A nanobody against Toll-like receptor 2 of Melipona bicolor

The target, which may be a single domain of the receptor: MRIDARTFRVVFFLRTLDLRNNTIDRIESNAFLPLYNLHKLEPSEKRLHKLGAQQFNGLFVLNRLTLSRNAIANLDPLAFRDCSNLKELHLSGNELTTVPDAPRDLALLKTLNHGENRSSL

The starting nanobody (VHH): EVQLVESGGGTVQPGGSLRLSCEVSGTGVKIYVSGWDRQAPGKQRELVATISKRGYTWYADSVKGRFAISRDKDKNTVYLEMNNLKPEDTAVYYCDVLWKSLRTGEPRRSWGQGTQVTVSS

Structure prediction before any mutation:
């Protein structure tokens, strides 16, 4: 199952989206663009393998992003460039080999969870 | 605070064109997303088009190829060019913005009172 920008056209005012307990294994570029008021996004416990630069475009007011327990091995350095208000980023239980560099410039980030990955660093 | 002044609505025949404008006024604000949503009689309010501060555009499938959203950053004005209008485009159209006050730092959504677009034979 995949999600693209057409999936959410009638719920554009939504503040919280929890996608756990479904079969999502792919997020297309700009998939959440119409959900511009989204504050919390939970695509955890899926089969996501990589995050590119464009999946989270337009989520300027997102506070919390939970991507725990996926299969993420590749995280684009620009993955969170629009998420300037992000306070919590949860990446635990993935397949990352290094401490991710992409959230480094998130000035409001209070929580970065990346335990249970493939790297000792 | 922001104030939104919508204009450009009216009555046209099928195949006609209209241009909606939304002037956004307010001091000390950052605008993340500007857009248009609409509500037809008896229908749910739906997102029509958006433009983000980074220039990404999104269109509902029902208007793609016929409508074009644009923004004049110098005037804080967002436009919706509506071409090849159809009876099903009849609705009240609302300008909708996601913004943040530089003083408070909390994002907010604001929308206008709406402008009527009627497409009738």
């Amino acid at each position: 199952m995949r999600i693209d920008a057409r999936t959410f056209r009638v719920v554009f005012f939504l503040r919280t989206l929890d996608l756990r307990n479904n079969t999502i294994d792919r997020i297309e570029s700009n998939a959440f663009l119409p959900l511009y008021n989204l504050h919390k996004l939970e695509p955890s416990e899926k089969r996501l393998h990589k995050l590119g630069a464009q999946q989270f475009n337009g989520l300027f007011v997102l506070n919390r992003l939970t991507l725990s327990r996926n299969a993420i091995a590749n995280l684009d350095p620009l993955a969170f460039r629009d998420c300037s208000n992000l306070k919590e980023l949860h990446l635990s239980g993935n397949e990352l080999t290094t401490v991710p560099d992409a959230p480094r410039d998130l000035a409001l980030l209070k929580t970065l969870n990346h335990g249970e990955n493939r790297s000792s660093l | 605070e922001v104030q939104l002044v919508e204009s450009g609505g009216g009555t046209v025949q099928p195949g006609g064109s209209l241009r909606l404008s939304c002037e956004v006024s307010g001091t000390g604000v950052k605008i993340y997303v500007s857009g248009w949503d609409r509500q037809a009689p008896g229908k749910q309010r739906e997102l029509v088009a958006t433009i983000s501060k980074r220039g990404y555009t999104w269109y509902a499938d029902s208007v793609k190829g016929r409508f074009a959203i644009s923004r004049d950053k110098d005037k804080n004005t967002v436009y919706l060019e509506m071409n090849n209008l159809k009876p099903e485009d009849t609705a009240v159209y609302y300008c909708d913005v996601l913004w943040k006050s530089l003083r408070t730092g909390e994002p907010r959504r604001s929308w206008g009172q709406g402008t009527q677009v009627t497409v009738s034979s």

The site lies in loops of the target. It offers a largely nonpolar surface of Phe12, Leu33, Pro34, Tyr36, Phe60 and Val61, accompanied by asparagines 37, 57 and 85 and by the charged Arg6, Arg9, Arg81 and Asp82. The nanobody, numbered sequentially along its chain, meets it with all three CDR loops and part of its framework. All structures and outcomes here are computed rather than measured, each effect being inferred from a model of the complex. Every step alters the running best, initially the starting nanobody, and is compared with it.

Step 1. R108Y/R109H changes neighbouring residues in CDR3. Arg108 has no steady contact with the target, while Arg109 lies against target Phe13, Tyr36 and Asn37 and hydrogen-bonds to Tyr36. The pair is expected to enhance affinity and is carried forward. Tyr108 also stays clear of the target. His109 gives up Phe13 but packs against, and hydrogen-bonds to, both Tyr36 and Asn37. A compact polar ring may suit this spot, although the gain cannot be assigned to either change alone.

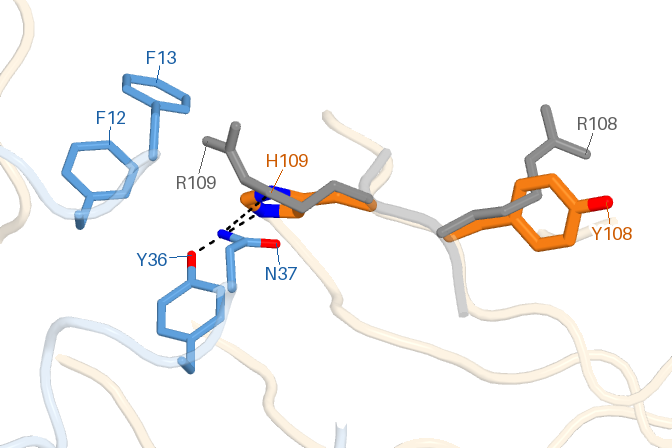
R108Y/R109H near target Phe12, Phe13, Tyr36 and Asn37, with old side chains in gray, new ones in orange and target residues in blue. These views use one predicted model apiece and draw its polar contacts as dashes; only those that persist from model to model count as bonds in the text.

Step 2. R54Y replaces a CDR2 arginine that forms a salt bridge with target Asp82 and rests against Arg81, despite their like charge. The variant underperforms in silico by a wide margin and is discarded. Tyr54 packs against target Phe60 instead. Elsewhere, binder Tyr56 loses target Leu33, and binder Trp58 loses a hydrogen bond to the backbone of target Ala5. An aromatic contact seems a poor exchange for arginine's hold on the charged patch.

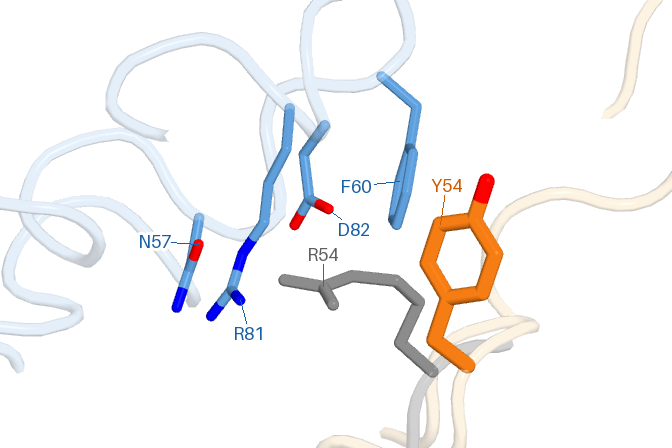
R54Y with target Asn57, Phe60, Arg81 and Asp82.

Step 3. S52T adds a methyl group to a CDR2 serine that sits against target Phe60. The change is expected to enhance affinity and joins the running best. Thr52 has the same partner, so no new contact accounts for the gain. The methyl may fit more snugly against the ring, or the branched side chain may steady the loop.

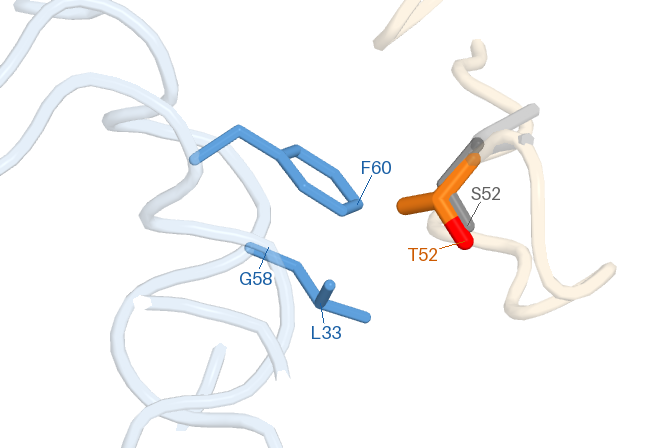
S52T with target Leu33, Gly58 and Phe60.

Step 4. K100S shortens a CDR3 lysine that now only grazes target Asn85. Predicted affinity is essentially unchanged, and the lysine stays. Ser100 makes no lasting contact with the target, which suggests that the lysine's glancing one contributes little.

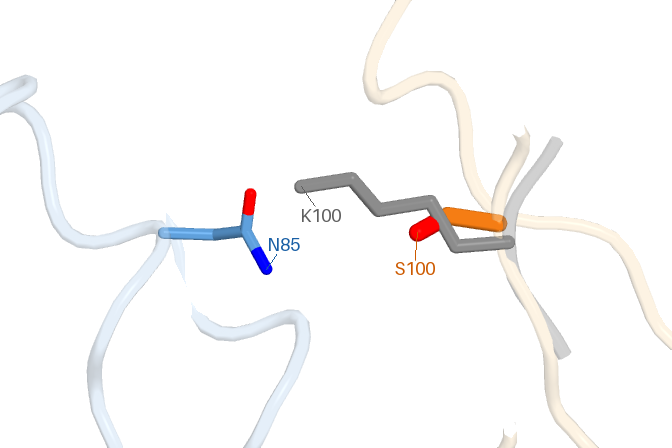
K100S with target Asn85.

Step 5. Y56L exchanges an aromatic side chain for an aliphatic one in CDR2, where the tyrosine packs against target Leu33 and Asn57. This design outperforms the running best in silico and takes its place. Leu56 keeps both partners. The ring and hydroxyl are evidently dispensable, and a smaller hydrophobic group may nestle more easily beside Leu33.

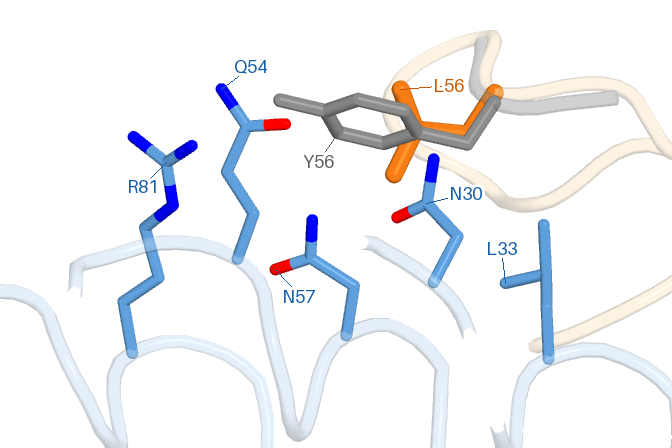
Y56L with target Asn30, Leu33, Gln54, Asn57 and Arg81.

Step 6. R54Y/D96N combines changes in CDR2 and CDR3. Binder Arg54 now hydrogen-bonds to target Asn57 as well as engaging Arg81 and Asp82, while binder Asp96 hydrogen-bonds to target Tyr36. The combination is expected to reduce affinity and is set aside. Asn96 preserves the bond to Tyr36, whereas Tyr54 again trades the arginine's partners for Phe60. Given step 2, position 54 is the likelier cause.

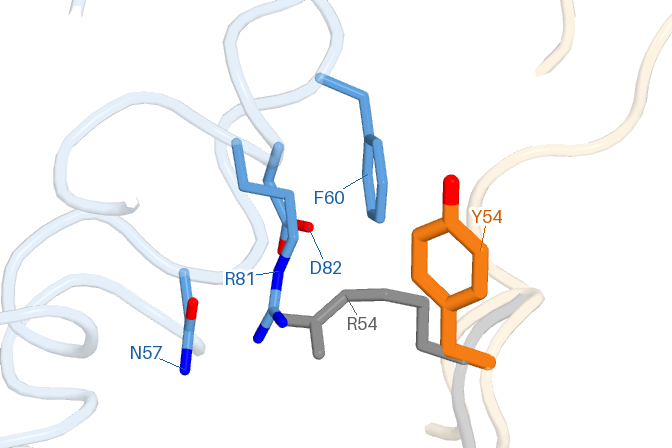
R54Y with target Asn57, Phe60, Arg81 and Asp82.

Step 7. Y32V alters a CDR1 tyrosine that covers target Phe60 and Val61 and hydrogen-bonds to Asn85. The variant performs about as well as the running best in silico and is not adopted. Val32 retains only Phe60. In CDR3, Lys100 and the backbone of Gly105 gain hydrogen bonds to target Ser84 and Asn85 respectively, while His109 stops packing against target Asn37. Packing against Phe60 may be enough here, perhaps helped by the new bonds.

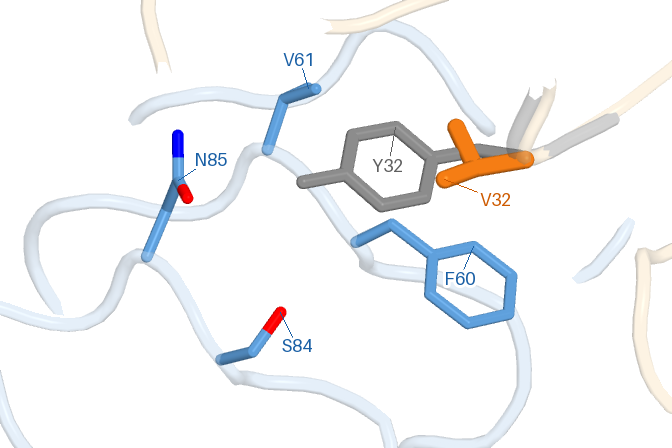
Y32V with target Phe60, Val61, Ser84 and Asn85.

Step 8. W58G removes a CDR2 side chain that spans target Ala5, Arg9, Leu33 and Pro34 and hydrogen-bonds to the Ala5 backbone. The change is expected to reduce affinity, so the tryptophan remains. Gly58 merely brushes Arg9 and Leu33. The backbone of binder Tyr59 gains a hydrogen bond to target Arg9, but this apparently cannot replace the broad surface of the indole ring.

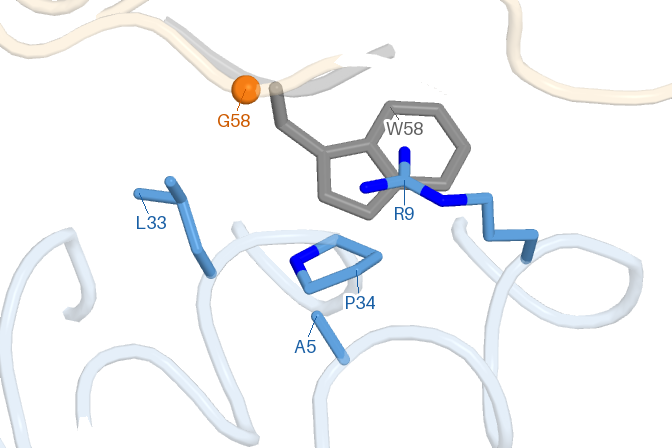
W58G with target Ala5, Arg9, Leu33 and Pro34.

Step 9. K53V replaces a CDR2 lysine that leans on target Phe60. There is no appreciable shift in predicted affinity, and the running best stands. Valine leans on the same ring, so the contact probably depends on hydrocarbon, which both side chains supply, rather than on charge.

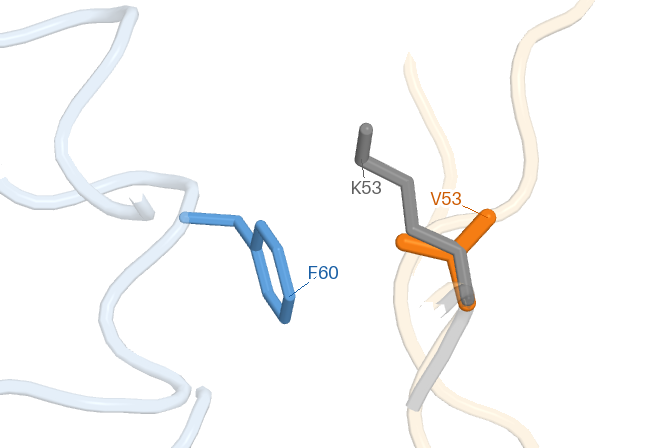
K53V with target Phe60.

Step 10. T57I changes a CDR2 threonine that only skims target Leu33. The two designs are level in silico, and threonine is retained. Ile57 comes no closer to a real contact, so its added hydrophobicity probably goes unused. Elsewhere, binder Tyr32 loses target Val61 and Asn85, while binder Lys100 bonds to the backbone of target Phe60 and binder His109 reaches target Phe12.

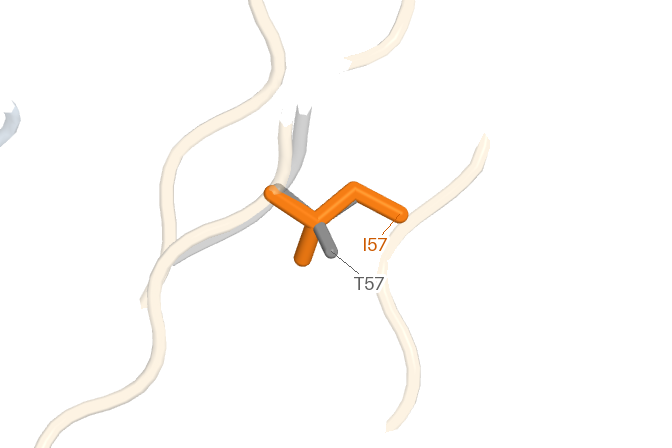
T57I, with no target residue close enough to be drawn.

Step 11. R54K keeps the positive charge of the CDR2 residue that engages target Asn57, Arg81 and Asp82. The lysine variant underperforms in silico and is dropped. Lys54 still forms the salt bridge with Asp82, but neither bonds to Asn57 nor packs against Arg81. Charge alone therefore seems insufficient. Arginine's flat guanidinium group can donate hydrogen bonds in several directions and lie against another arginine, which may explain its advantage over both lysine and tyrosine.

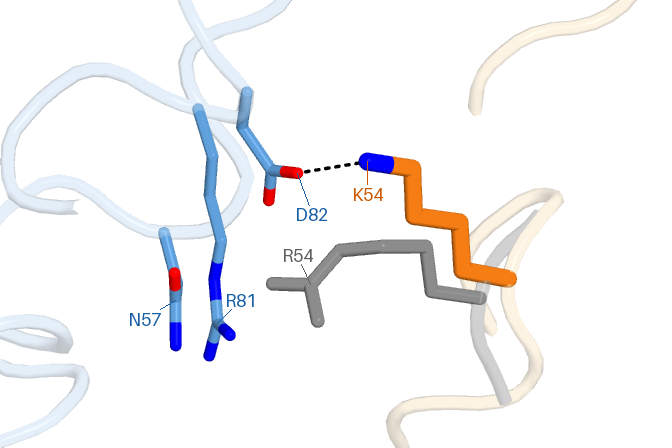
R54K with target Asn57, Arg81 and Asp82.

Step 12. D96M/H109V makes two CDR3 positions nonpolar. Asp96 hydrogen-bonds to target Tyr36, and His109 packs against target Tyr36 and Asn37, bonding to the latter. The pair is expected to leave affinity much as it is and is not taken up. Met96 packs against Tyr36, and Val109 against Phe13 and Tyr36. Binder Tyr32 loses target Val61 and Asn85, and binder Thr50 loses Tyr36. Nonpolar packing may stand in for hydrogen bonds here, though opposing effects of the two changes cannot be excluded.

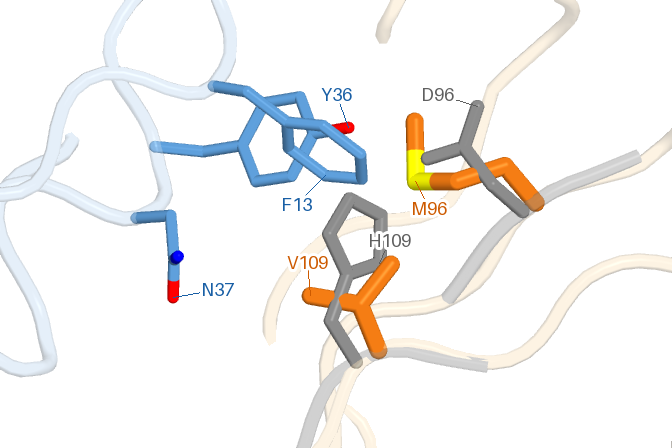
D96M/H109V with target Phe13, Tyr36 and Asn37.

Step 13. K100R places arginine at the CDR3 position where lysine lightly touches target Asn85. The result in silico is a tie, leaving the running best as it was. Arg100 hydrogen-bonds to Asn85, but binder Tyr32 loses its own bond to that residue and its contact with target Val61. One partner for Asn85 seems simply to replace another.

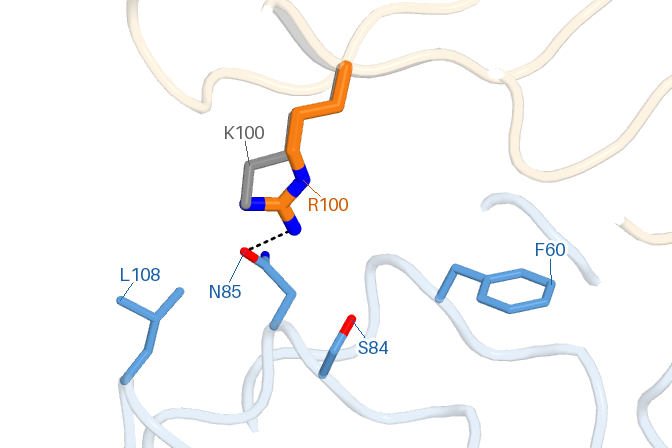
K100R with target Phe60, Ser84, Asn85 and Leu108.

Step 14. L98V shortens a CDR3 leucine that packs against target Tyr36 and Val61. Predicted affinity holds steady, and leucine is kept. Val98 maintains both contacts and adds Asn37. Target Arg9 gains a salt bridge with framework Glu46 and a backbone hydrogen bond with framework Leu47, and binder Asp96 packs against Tyr36. However, binder Trp58 and His109 lose their bonds to target Ala5 and Asn37. These gains and losses may cancel.

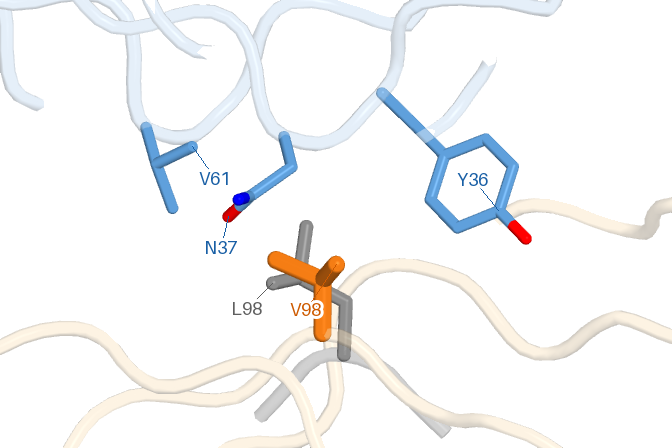
L98V with target Tyr36, Asn37 and Val61.

Step 15. Y32G strips away the CDR1 side chain that contacts target Phe60, Val61 and Asn85. The design underperforms in silico and is not carried forward. Gly32 makes only a faint contact with Phe60. Since valine was tolerated, the loss probably reflects missing bulk against Phe60 more than the missing hydroxyl, although glycine may also loosen the loop.

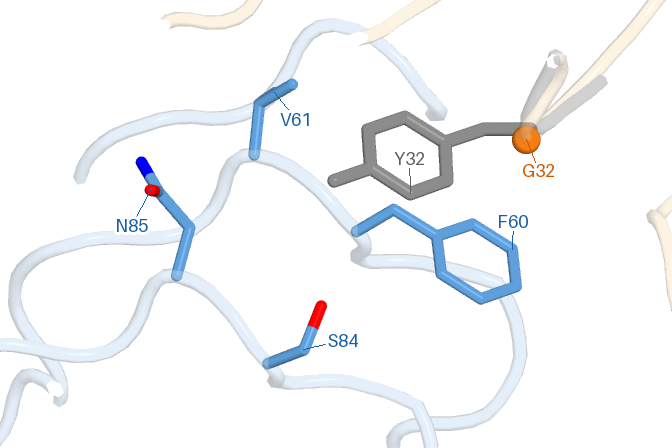
Y32G with target Phe60, Val61, Ser84 and Asn85.

Step 16. D96P puts proline in place of the CDR3 aspartate that hydrogen-bonds to target Tyr36. The change is expected to be roughly neutral for affinity and is left out. Pro96 scarcely reaches Tyr36, and binder His109 loses contact with target Asn37. Neither interaction appears to be essential.

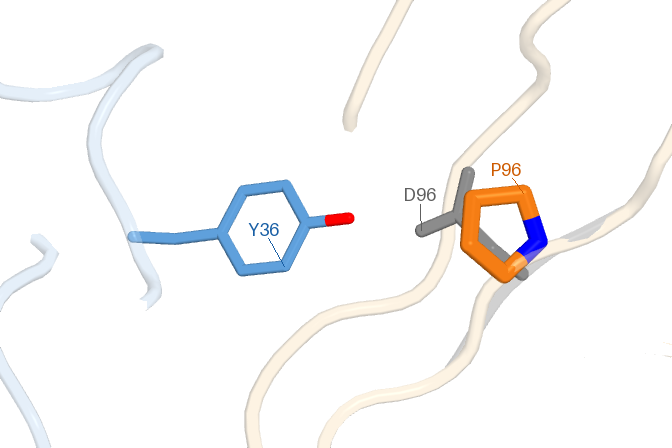
D96P with target Tyr36.

Step 17. D96N converts the same aspartate, bonded to target Tyr36, into its uncharged amide. The variant matches the running best in silico without displacing it. Asn96 keeps the hydrogen bond, and binder His109 gains a contact with target Phe12. The negative charge seems unnecessary, which supports attributing the decline in step 6 to R54Y.

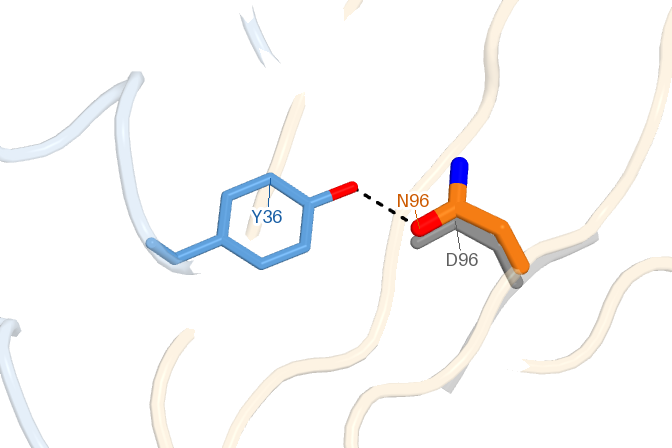
D96N with target Tyr36.

The best design overall is that of step 5, carrying S52T/Y56L/R108Y/R109H. It outperforms the starting nanobody in silico by a large margin, although its interface is predicted with only moderate confidence.

Its sequence: EVQLVESGGGTVQPGGSLRLSCEVSGTGVKIYVSGWDRQAPGKQRELVATITKRGLTWYADSVKGRFAISRDKDKNTVYLEMNNLKPEDTAVYYCDVLWKSLRTGEPYHSWGQGTQVTVSS

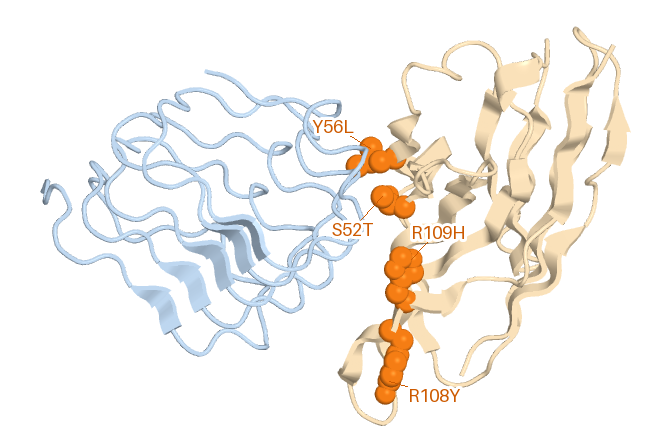
The whole final complex, with the target in pale blue, the binder in pale orange and side chains that differ from the start as orange spheres.

The predictions favor a binder that covers the target's nonpolar surface and anchors itself at the charged patch, chiefly through CDR2. They favor arginine at binder position 54 for target Asn57, Arg81 and Asp82, and the broad ring of tryptophan at 58 for target Ala5, Arg9, Leu33 and Pro34. Threonine is preferred to serine at 52, against target Phe60, and leucine to tyrosine at 56, against target Leu33. Position 32 appears to need a side chain that packs against Phe60, whether tyrosine or valine.

In CDR3, binder Tyr108 and His109 are favored as a pair over the original arginines, and leucine or valine serves at 98, against target Tyr36 and Val61. Binder positions 53, 57, 96 and 100 tolerate the replacements tried without gaining from them. Binder Val33, Asp37, Leu47, Thr50, Asp61 and Pro107 also touch the target but remain untested. The changes to avoid, on these predictions, are glycine at 32 or 58 and the replacement of Arg54 by tyrosine or even lysine.